The target is the antitoxin Xre/MbcA/ParS-like toxin-binding domain-containing protein from Gammaproteobacteria.

Target sequence: MPYATYHPSSDTANANFLLEALGIPRDPLGAHQWIVAGVAPDTVYQLAELMKTDLVTVCQWAGISRGTLARKLRIAAPLSISQGARVYGVAQALDAVLVFHRNDTVKTLSWLNRTAWGLGGVAPATLLTTQMGVKAVIDLVGRIQHGVCI

Starting minibinder sequence: DEIAELLLRIDRFLYAIEAAASRREARRYLRRAERYLRRQRSRRARRLARRARRALRQDLDEYFGDDQ

Predicted starting complex, target first:
Amino acid sequence: MPYATYHPSSDTANANFLLEALGIPRDPLGAHQWIVAGVAPDTVYQLAELMKTDLVTVCQWAGISRGTLARKLRIAAPLSISQGARVYGVAQALDAVLVFHRNDTVKTLSWLNRTAWGLGGVAPATLLTTQMGVKAVIDLVGRIQHGVCI
Amino acid sequence: DEIAELLLRIDRFLYAIEAAASRREARRYLRRAERYLRRQRSRRARRLARRARRALRQDLDEYFGDDQ
């Protein structure tokens, strides 16, 4: 009957909350094209709003200076390809951690700032500035949730 | 491999404690974690287990408050 479909398929209704809210394609080719087209600086603000946190925090995650962001907003210039890729990676990692905490942003932010033993004893938030750090966070979350996924 | 598994188990216990519905449920997870940690044999694993036990207790108190 219909009710089982909203939970058992891996909570996919929540799996891409940020990507869907930001209009970011989920497929790798689409995501690449979205980045190359030039990510709007507004995206950083939208992330802060969706995560119920401040702009400083999102800038730290993505490794984008406040000054650079403010300038690009003022002149309506897109983020660089590398900056856009980092914003995309942050959104991906945040979606994984949100699923991990059933979309509770308070718990998600708390976990990101707590040391993780599987990440060499650093806070996951410090790893979001690189695609390899993003991958490490996503992999750890998957391993914690599903021993068989790895 | 032994150390990697230990580190993952510690992160899983932290998650279970933080996701617990009550302090009572969280303490059950803590007791389970402590039993697992006491079984560690190698010198390195035992040192990590002692640190992990303290961290898990601190985490439980932080999330559910110290009711001492």
């Amino acid at each position: 009957m219909p009710y089982a479909t909203y939970h058992p398929s891996s909570d996919t209704a929540n799996a891409n909350f940020l990507l869907e809210a930001l209009g970011i394609p989920r497929d790798p080719l689409g995501a690449h094209q979205w980045i190359v087209a030039g990510v709007a600086p507004d995206t950083v603000y939208q992330l802060a709003e969706l995560m119920k946190t401040d702009l400083v925090t999102v800038c730290q995650w993505a490794g984008i200076s406040r000054g650079t962001l403010a300038r690009k907003l003022r002149i309506a210039a897109p983020l660089s390809i590398s900056q856009g890729a980092r914003v995309y990676g942050v959104a991906q990692a945040l979606d994984a951690v949100l699923v991990f905490h059933r979309n509770d942003t308070v718990k998600t932010l708390s976990w990101l700032n707590r040391t993780a033993w599987g990440l060499g004893g650093v806070a996951p938030a410090t790893l979001l500035t690189t695609q390899m750090g993003v991958k490490a966070v996503i992999d750890l979350v998957g391993r914690i949730q599903h021993g068989v996924c790895i | 491999d032994e150390i990697a598994e230990l580190l993952l188990r510690i992160d899983r216990f932290l998650y279970a404690i933080e996701a617990a519905a009550s302090r009572r449920e969280a303490r059950r997870y803590l007791r389970r974690a402590e039993r697992y940690l006491r079984r560690q044999r190698s010198r390195r694993a035992r040192r990590l287990a002692r640190r992990a036990r303290r961290a898990l207790r601190q985490d439980l108190d932080e999330y559910f408050g110290d009711d001492q």

All structures and effects described here come from comparing computer predictions, not from measurement.

## Trial 1: p.Leu8Met

In the p.Leu8Met variant, the predicted interaction with the target is weakened. Leu8, in binder helix 1, rests against target Arg143. Methionine finds no lasting contact, and binder Arg12 loses its hydrogen bond to the Arg143 backbone. Branched leucine may steady this patch better than a flexible chain does. The starting design remains the template, meaning the best design so far, on which each trial is built.

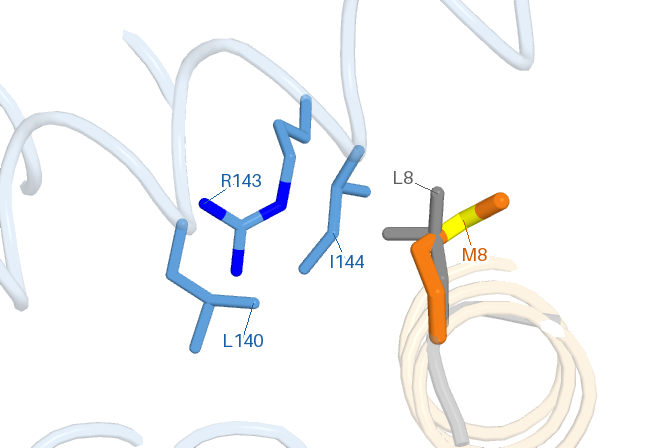
Binder change p.Leu8Met, with the old side chain gray, the new one orange, and target Leu140, Arg143 and Ile144 blue. Throughout, dashed lines are the polar contacts of just the one model drawn; the description keeps to bonds found in a majority of the models.

## Trial 2: p.Asp59Ile

Grafting p.Asp59Ile onto the template improves its predicted grip on the target. In binder helix 3, Asp59 only grazes target Arg114, whereas isoleucine packs against it, plausibly using the hydrocarbon part of the arginine. Elsewhere, binder Glu18 gains a hydrogen bond to target His101, and binder Arg51 and Tyr63 settle against target Trp117 and Lys107, respectively. This variant becomes the template.

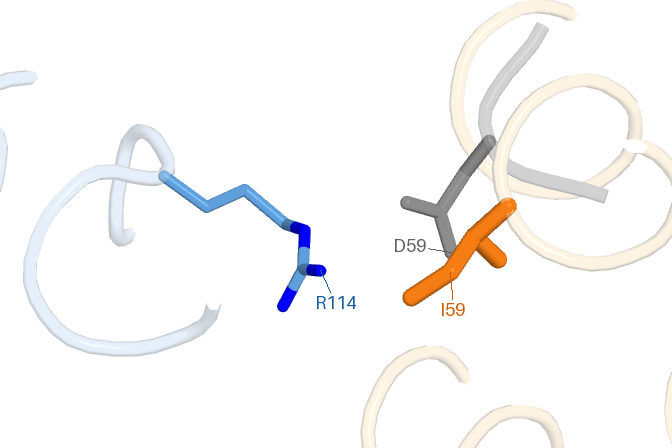
Binder change p.Asp59Ile beside target Arg114.

## Trial 3: p.Leu14Glu

When you put p.Leu14Glu into the binder, predicted affinity holds. Leu14 in helix 1 just brushes target Trp117; glutamate hydrogen-bonds to that residue and forms a salt bridge with target Arg114. The cost of taking a charged group out of water may cancel these gains. Leu14 stays.

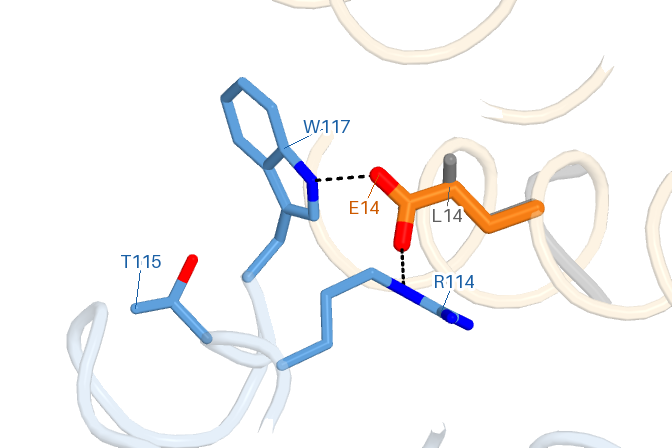
Binder change p.Leu14Glu with target Arg114, Thr115 and Trp117.

## Trial 4: p.Tyr63Ala

Now take the p.Tyr63Ala variant: it is predicted to bind about the same. Binder Tyr63, in helix 3, lies against target Lys107 and hydrogen-bonds to target Ser110 and Arg114. Alanine gives all this up, and the bond from binder Glu18 to target His101 goes too, so these contacts seem to contribute little overall. The template keeps Tyr63.

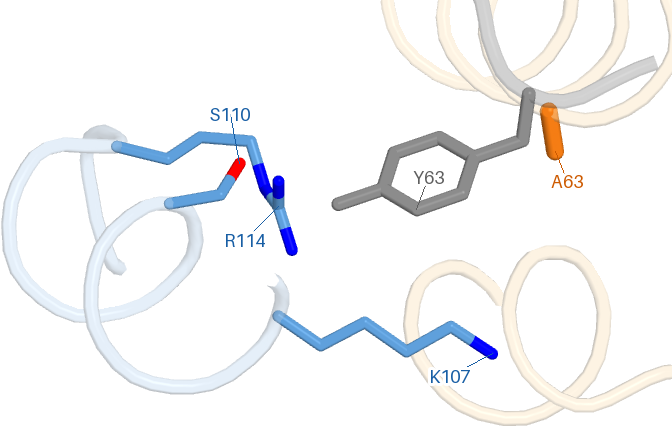
Binder change p.Tyr63Ala with target Lys107, Ser110 and Arg114.

## Trial 5: p.Arg51Ala

For p.Arg51Ala, the predicted call is no real effect on binding. Both arginine and alanine touch target Trp117 from binder helix 3, which suggests that neither the length nor the charge of arginine is needed. The change is not carried forward.

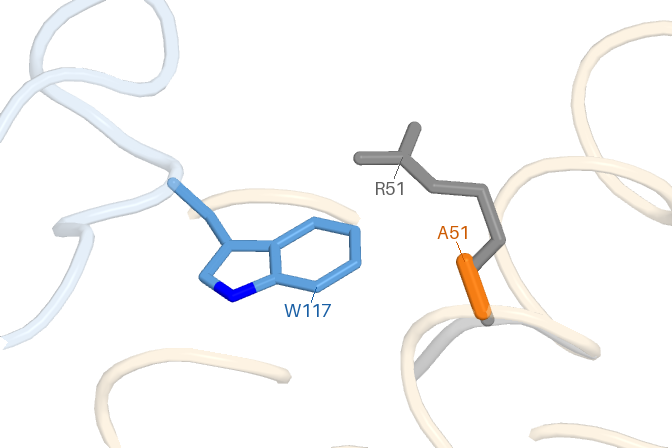
Binder change p.Arg51Ala beside target Trp117.

## Trial 6: p.Tyr15Phe and p.Ile59Val

The mutant carrying p.Tyr15Phe and p.Ile59Val is expected to bind much as the template does. Without its hydroxyl, binder residue 15 in helix 1 loses a hydrogen bond to the backbone of target Phe100, but the ring still meets target Phe100, Ile144 and Val148 and adds His101. Binder Val59, like isoleucine, leans on target Arg114. Preserved packing may explain the tolerance. Neither change is kept.

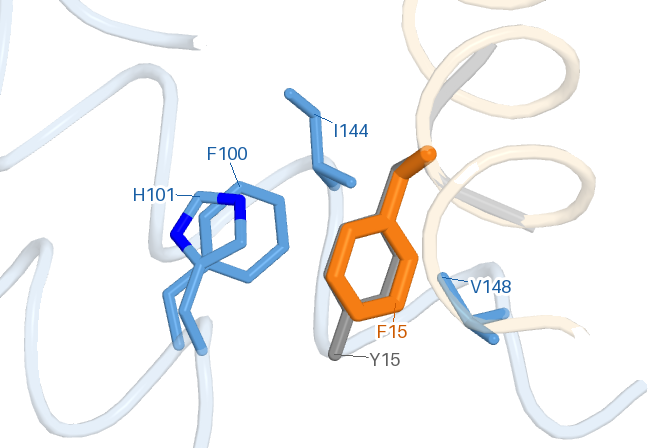
Binder change p.Tyr15Phe among target Phe100, His101, Ile144 and Val148.

## Trial 7: p.Ala21Ser

In the p.Ala21Ser variant, the modelled interaction is preserved. Position 21 lies in a binder loop, where neither residue makes a stable target contact, so the added hydroxyl has no evident partner across the interface. Ala21 stays.

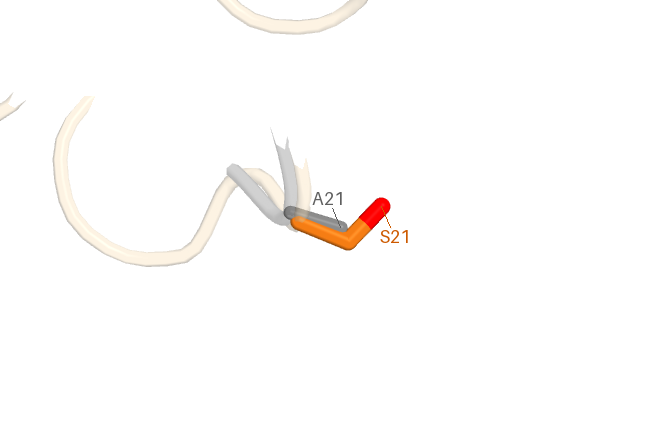
Binder change p.Ala21Ser, with no target residue near enough to draw.

## Trial 8: p.Ala19Met

Adding p.Ala19Met to the template tightens its predicted grip. Ala19, in binder helix 1, has no consistent contact with the target, while methionine reaches target His101 and Arg102. A long, pliable, nonpolar side chain seems to cover surface that a methyl group cannot. Met19 joins Ile59 in the template.

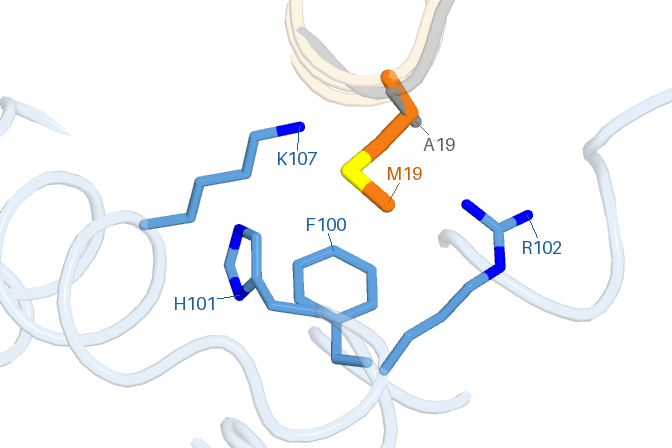
Binder change p.Ala19Met with target Phe100, His101, Arg102 and Lys107.

## Trial 9: p.Met19Thr and p.Ile59Asp

When you put p.Met19Thr and p.Ile59Asp into the binder, predicted affinity falls. Threonine only skims target His101 and no longer reaches Arg102. Aspartate trades packing against target Arg114 for a salt bridge. Binder Glu18 also loses its bond to target His101, and binder Tyr63 leaves target Lys107. Either change could be responsible, since each removes a residue that helped earlier, and the salt bridge does not make up the loss. The template stands.

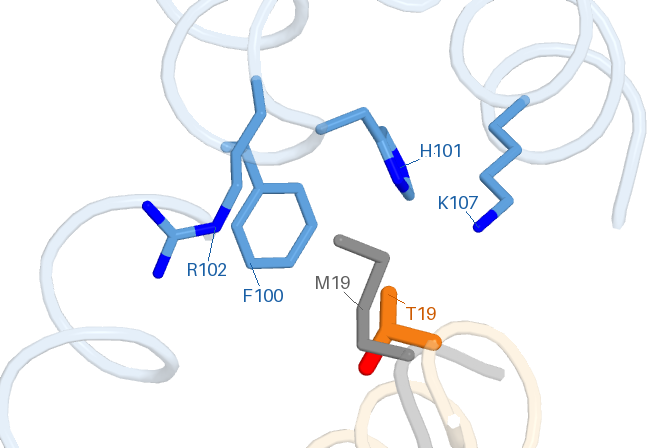
Binder change p.Met19Thr with target Phe100, His101, Arg102 and Lys107.

## Trial 10: p.Asp11Leu and p.Tyr15Leu

Consider the variant with p.Asp11Leu and p.Tyr15Leu: it is predicted to bind far worse. In the template's helix 1, Asp11 hydrogen-bonds to the backbone of target Trp117 and Gly118 and touches target Trp117 and Ile144. Binder Tyr15 bonds to the target Phe100 backbone and packs against Phe100 and Ile144.

The variant cannot be placed reliably on the target, so its contacts are unknown. Leucine side chains cannot form those hydrogen bonds, which suggests that an anchor is lost, though the two changes cannot be judged separately. Both are discarded.

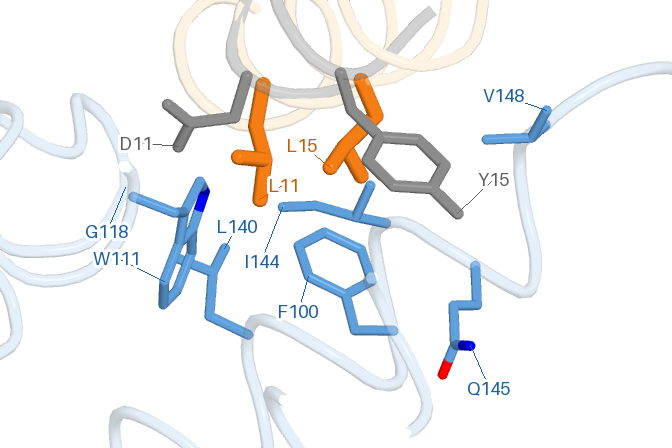
Binder changes p.Asp11Leu and p.Tyr15Leu laid onto the template's pose, near target Phe100, Trp111, Gly118 and Ile144.

## Trial 11: p.Arg12Gln

The prediction for p.Arg12Gln is essentially unchanged binding. From binder helix 1, glutamine repeats what arginine does: it hydrogen-bonds to the backbone of target Arg143 and lies against target Ile144 and Gly147. A long polar side chain apparently suffices without a positive charge. Arg12 stays.

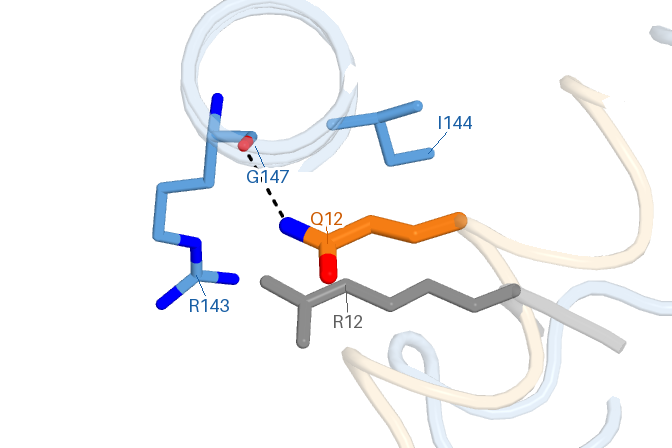
Binder change p.Arg12Gln with target Arg143, Ile144 and Gly147.

## Trial 12: p.Leu7Arg and p.Glu18Lys

The mutant carrying p.Leu7Arg and p.Glu18Lys, both in binder helix 1, is expected to bind less avidly than the template. Arg7 keeps leucine's contact with target Trp117, adds a hydrogen bond to its backbone and reaches target Gly120. Lys18 still bonds to target His101, packs against it and target Lys107, and bonds to the Lys107 backbone.

However, target Arg114 loses both its salt bridge with binder Glu18 and its packing with binder Ile59. Those losses, or added positive charge near a basic patch, may outweigh the new contacts. Neither change is kept.

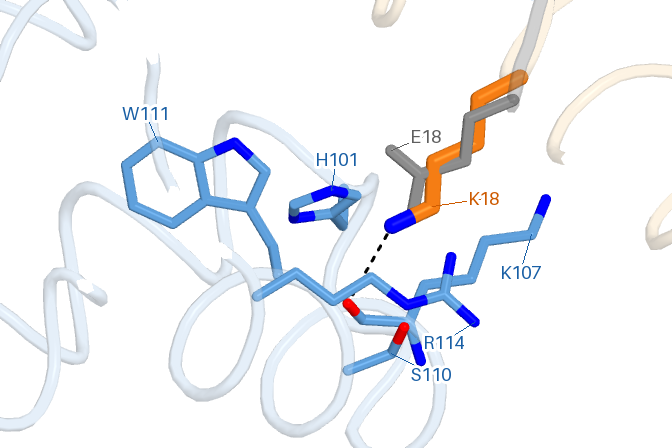
Binder change p.Glu18Lys with target His101, Lys107 and Arg114.

## Trial 13: p.Tyr15Met and p.Tyr63Asp

In the variant with p.Tyr15Met and p.Tyr63Asp, the computed interaction is weakened. Binder Met15 touches target Phe100, His101 and Trp111, but lacks tyrosine's hydrogen bond and its contact with target Ile144. Binder Asp63 exchanges packing against target Lys107 for a salt bridge with target Arg114, while binder Glu18 gains a backbone hydrogen bond with Lys107. Since position 63 tolerates alanine, the missing ring at 15 is a reasonable suspect, though aspartate may have its own cost. The template stands.

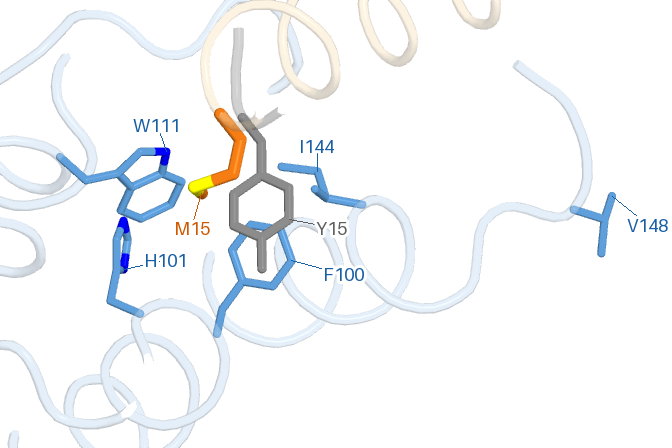
Binder change p.Tyr15Met among target Phe100, His101, Trp111 and Ile144.

## Trial 14: p.Arg51Lys

Grafting p.Arg51Lys onto the template leaves its predicted grip unchanged. Lysine, another long, positive side chain, maintains the contact with target Trp117, in keeping with this binder position's tolerance of alanine. Arg51 stays.

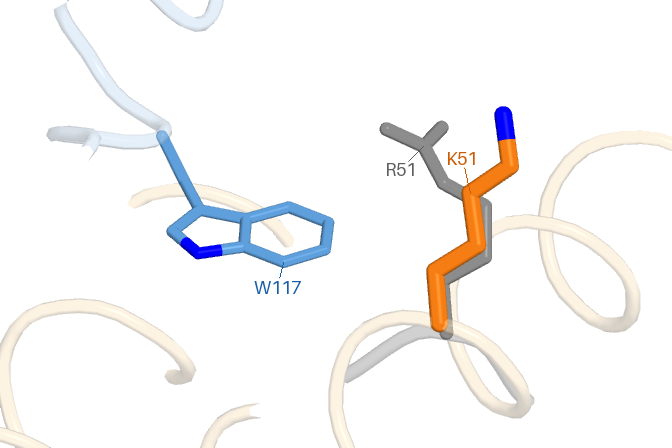
Binder change p.Arg51Lys beside target Trp117.

## Trial 15: p.Arg51Trp

When you put p.Arg51Trp into the binder, predicted affinity drops. Tryptophan touches target Trp117 just as arginine, lysine and alanine do, so the contacts do not explain the result. Perhaps a bulky, rigid ring is harder to accommodate than a small or flexible side chain. The change is set aside.

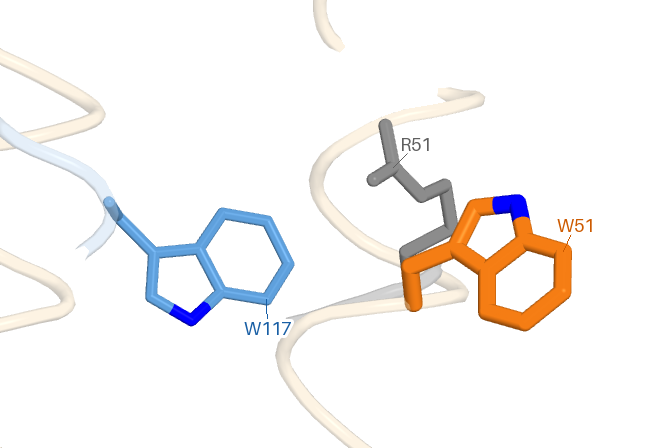
Binder change p.Arg51Trp beside target Trp117.

## Trial 16: p.Ala16Leu and p.Glu18Ser

Here is the variant with p.Ala16Leu and p.Glu18Ser: it is predicted to bind better. In binder helix 1, Leu16 lightly brushes target Val148, where alanine has no lasting contact. Ser18 gives up glutamate's bonds to target His101 and Arg114 and makes a backbone hydrogen bond with target Lys107.

Along the same helix, binder Asp11 now touches target Ala116, binder Arg12 bonds to the backbone of target Ile144, and binder Met19 reaches Lys107. The helix may be seating more snugly, but neither change can be credited alone. Both enter the template.

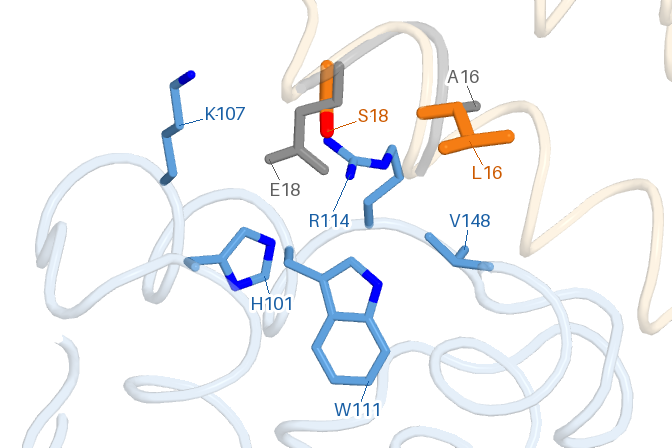
Binder changes p.Ala16Leu and p.Glu18Ser with target His101, Lys107, Arg114 and Val148.

## Trial 17: p.Tyr15Phe and p.Met19Tyr

For p.Tyr15Phe with p.Met19Tyr, the predicted call is greatly reduced binding. Binder Phe15 packs against target Phe100, Ile144 and Val148 but lacks the bond to the Phe100 backbone. Binder Tyr19 retains target Arg102 while losing His101 and Lys107. Target Ile144 also loses its packing with binder Leu8 and its backbone bond with binder Arg12, and binder Ser18 no longer bonds to Lys107.

Because Phe15 is tolerated in trial 6, a poorly fitting ring at 19 seems the likelier cause, although that trial has a different template and partner change. Both changes are dropped.

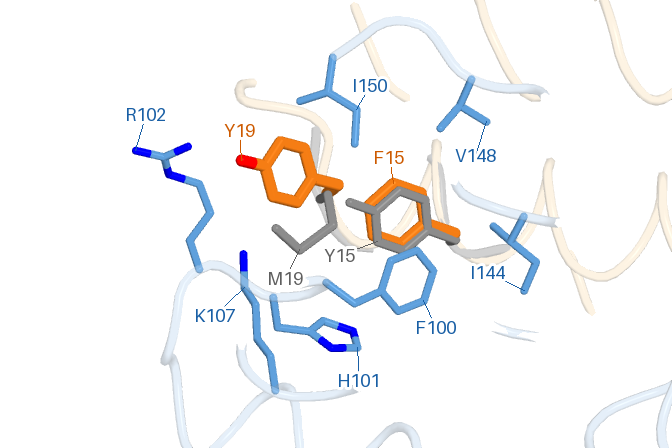
Binder changes p.Tyr15Phe and p.Met19Tyr with target Phe100, His101, Arg102, Lys107 and Ile144.

## Trial 18: p.Leu48Ile

The p.Leu48Ile mutant is expected to bind about as avidly as the template. Either isomer offers target Trp117 a similar nonpolar surface from binder helix 3, and the position of the branch seems unimportant. Leu48 stays.

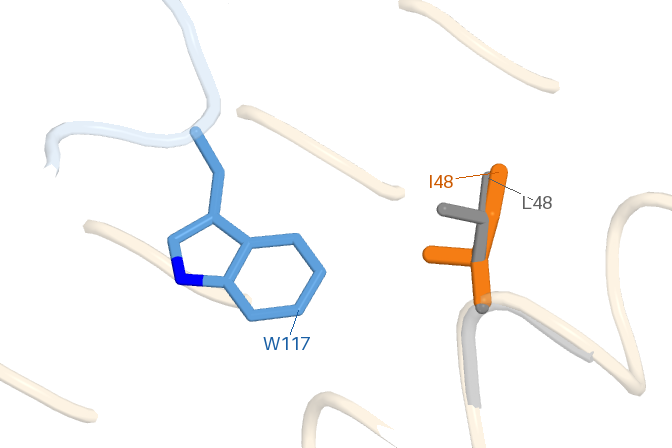
Binder change p.Leu48Ile beside target Trp117.

## Trial 19: p.Ser42Thr

In the p.Ser42Thr variant, the predicted interaction is preserved. Neither small polar residue engages the target consistently from this binder loop, which probably explains the lack of effect. The template keeps Ser42.

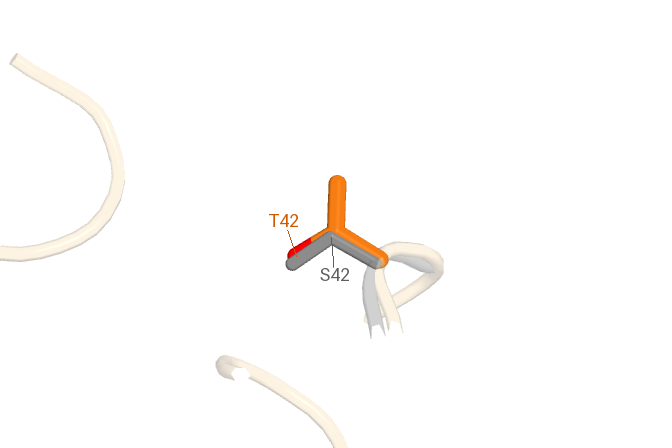
Binder change p.Ser42Thr, with no target residue near enough to draw.

## The final design and what the target favors

The best design overall is the template from trial 16, carrying p.Ala16Leu, p.Glu18Ser, p.Ala19Met and p.Asp59Ile. It is predicted to bind far better than the starting design, and its interface is modelled with confidence.

Final sequence: DEIAELLLRIDRFLYLISMAASRREARRYLRRAERYLRRQRSRRARRLARRARRALRQILDEYFGDDQ

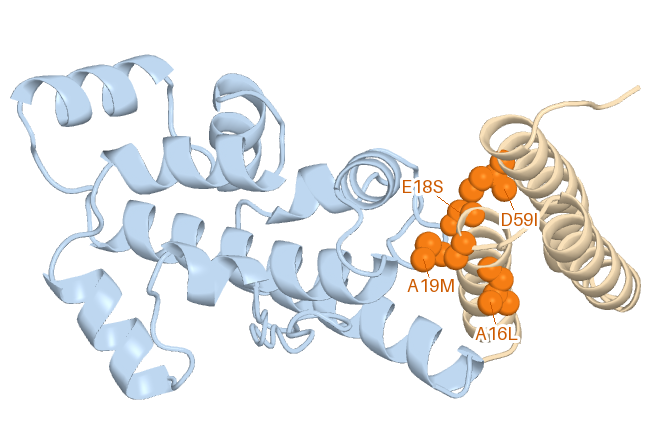
The whole final complex, with the target pale blue, the binder pale orange and side chains that differ from the start as orange spheres.

The predictions favor a binder whose helix 1 combines close packing with hydrogen bonds to the target backbone. Binder Asp11, facing target Trp117 and Gly118, and an aromatic residue at 15, facing target Phe100 and Ile144, appear central, though neither is tested alone. Binder position 8 favors leucine over methionine, 12 accepts arginine or glutamine, and 19 favors a flexible methionine that reaches target His101, Arg102 and Lys107. Binder Leu16 and Ser18 are favored as a pair.

Binder Leu7 and Ile10 join Leu48, Arg51 and Ala52 of helix 3 around target Trp117. Binder position 59 favors a branched nonpolar residue against target Arg114, while Tyr63 and loop positions 21 and 42 tolerate the single changes tried.

The predictions argue against tryptophan at binder position 51, leucines at both 11 and 15, and added positive charge at both 7 and 18. Threonine and tyrosine at 19 are also suspect. Avoid counting on a new salt bridge to target Arg114, since no variant that gains one improves predicted binding.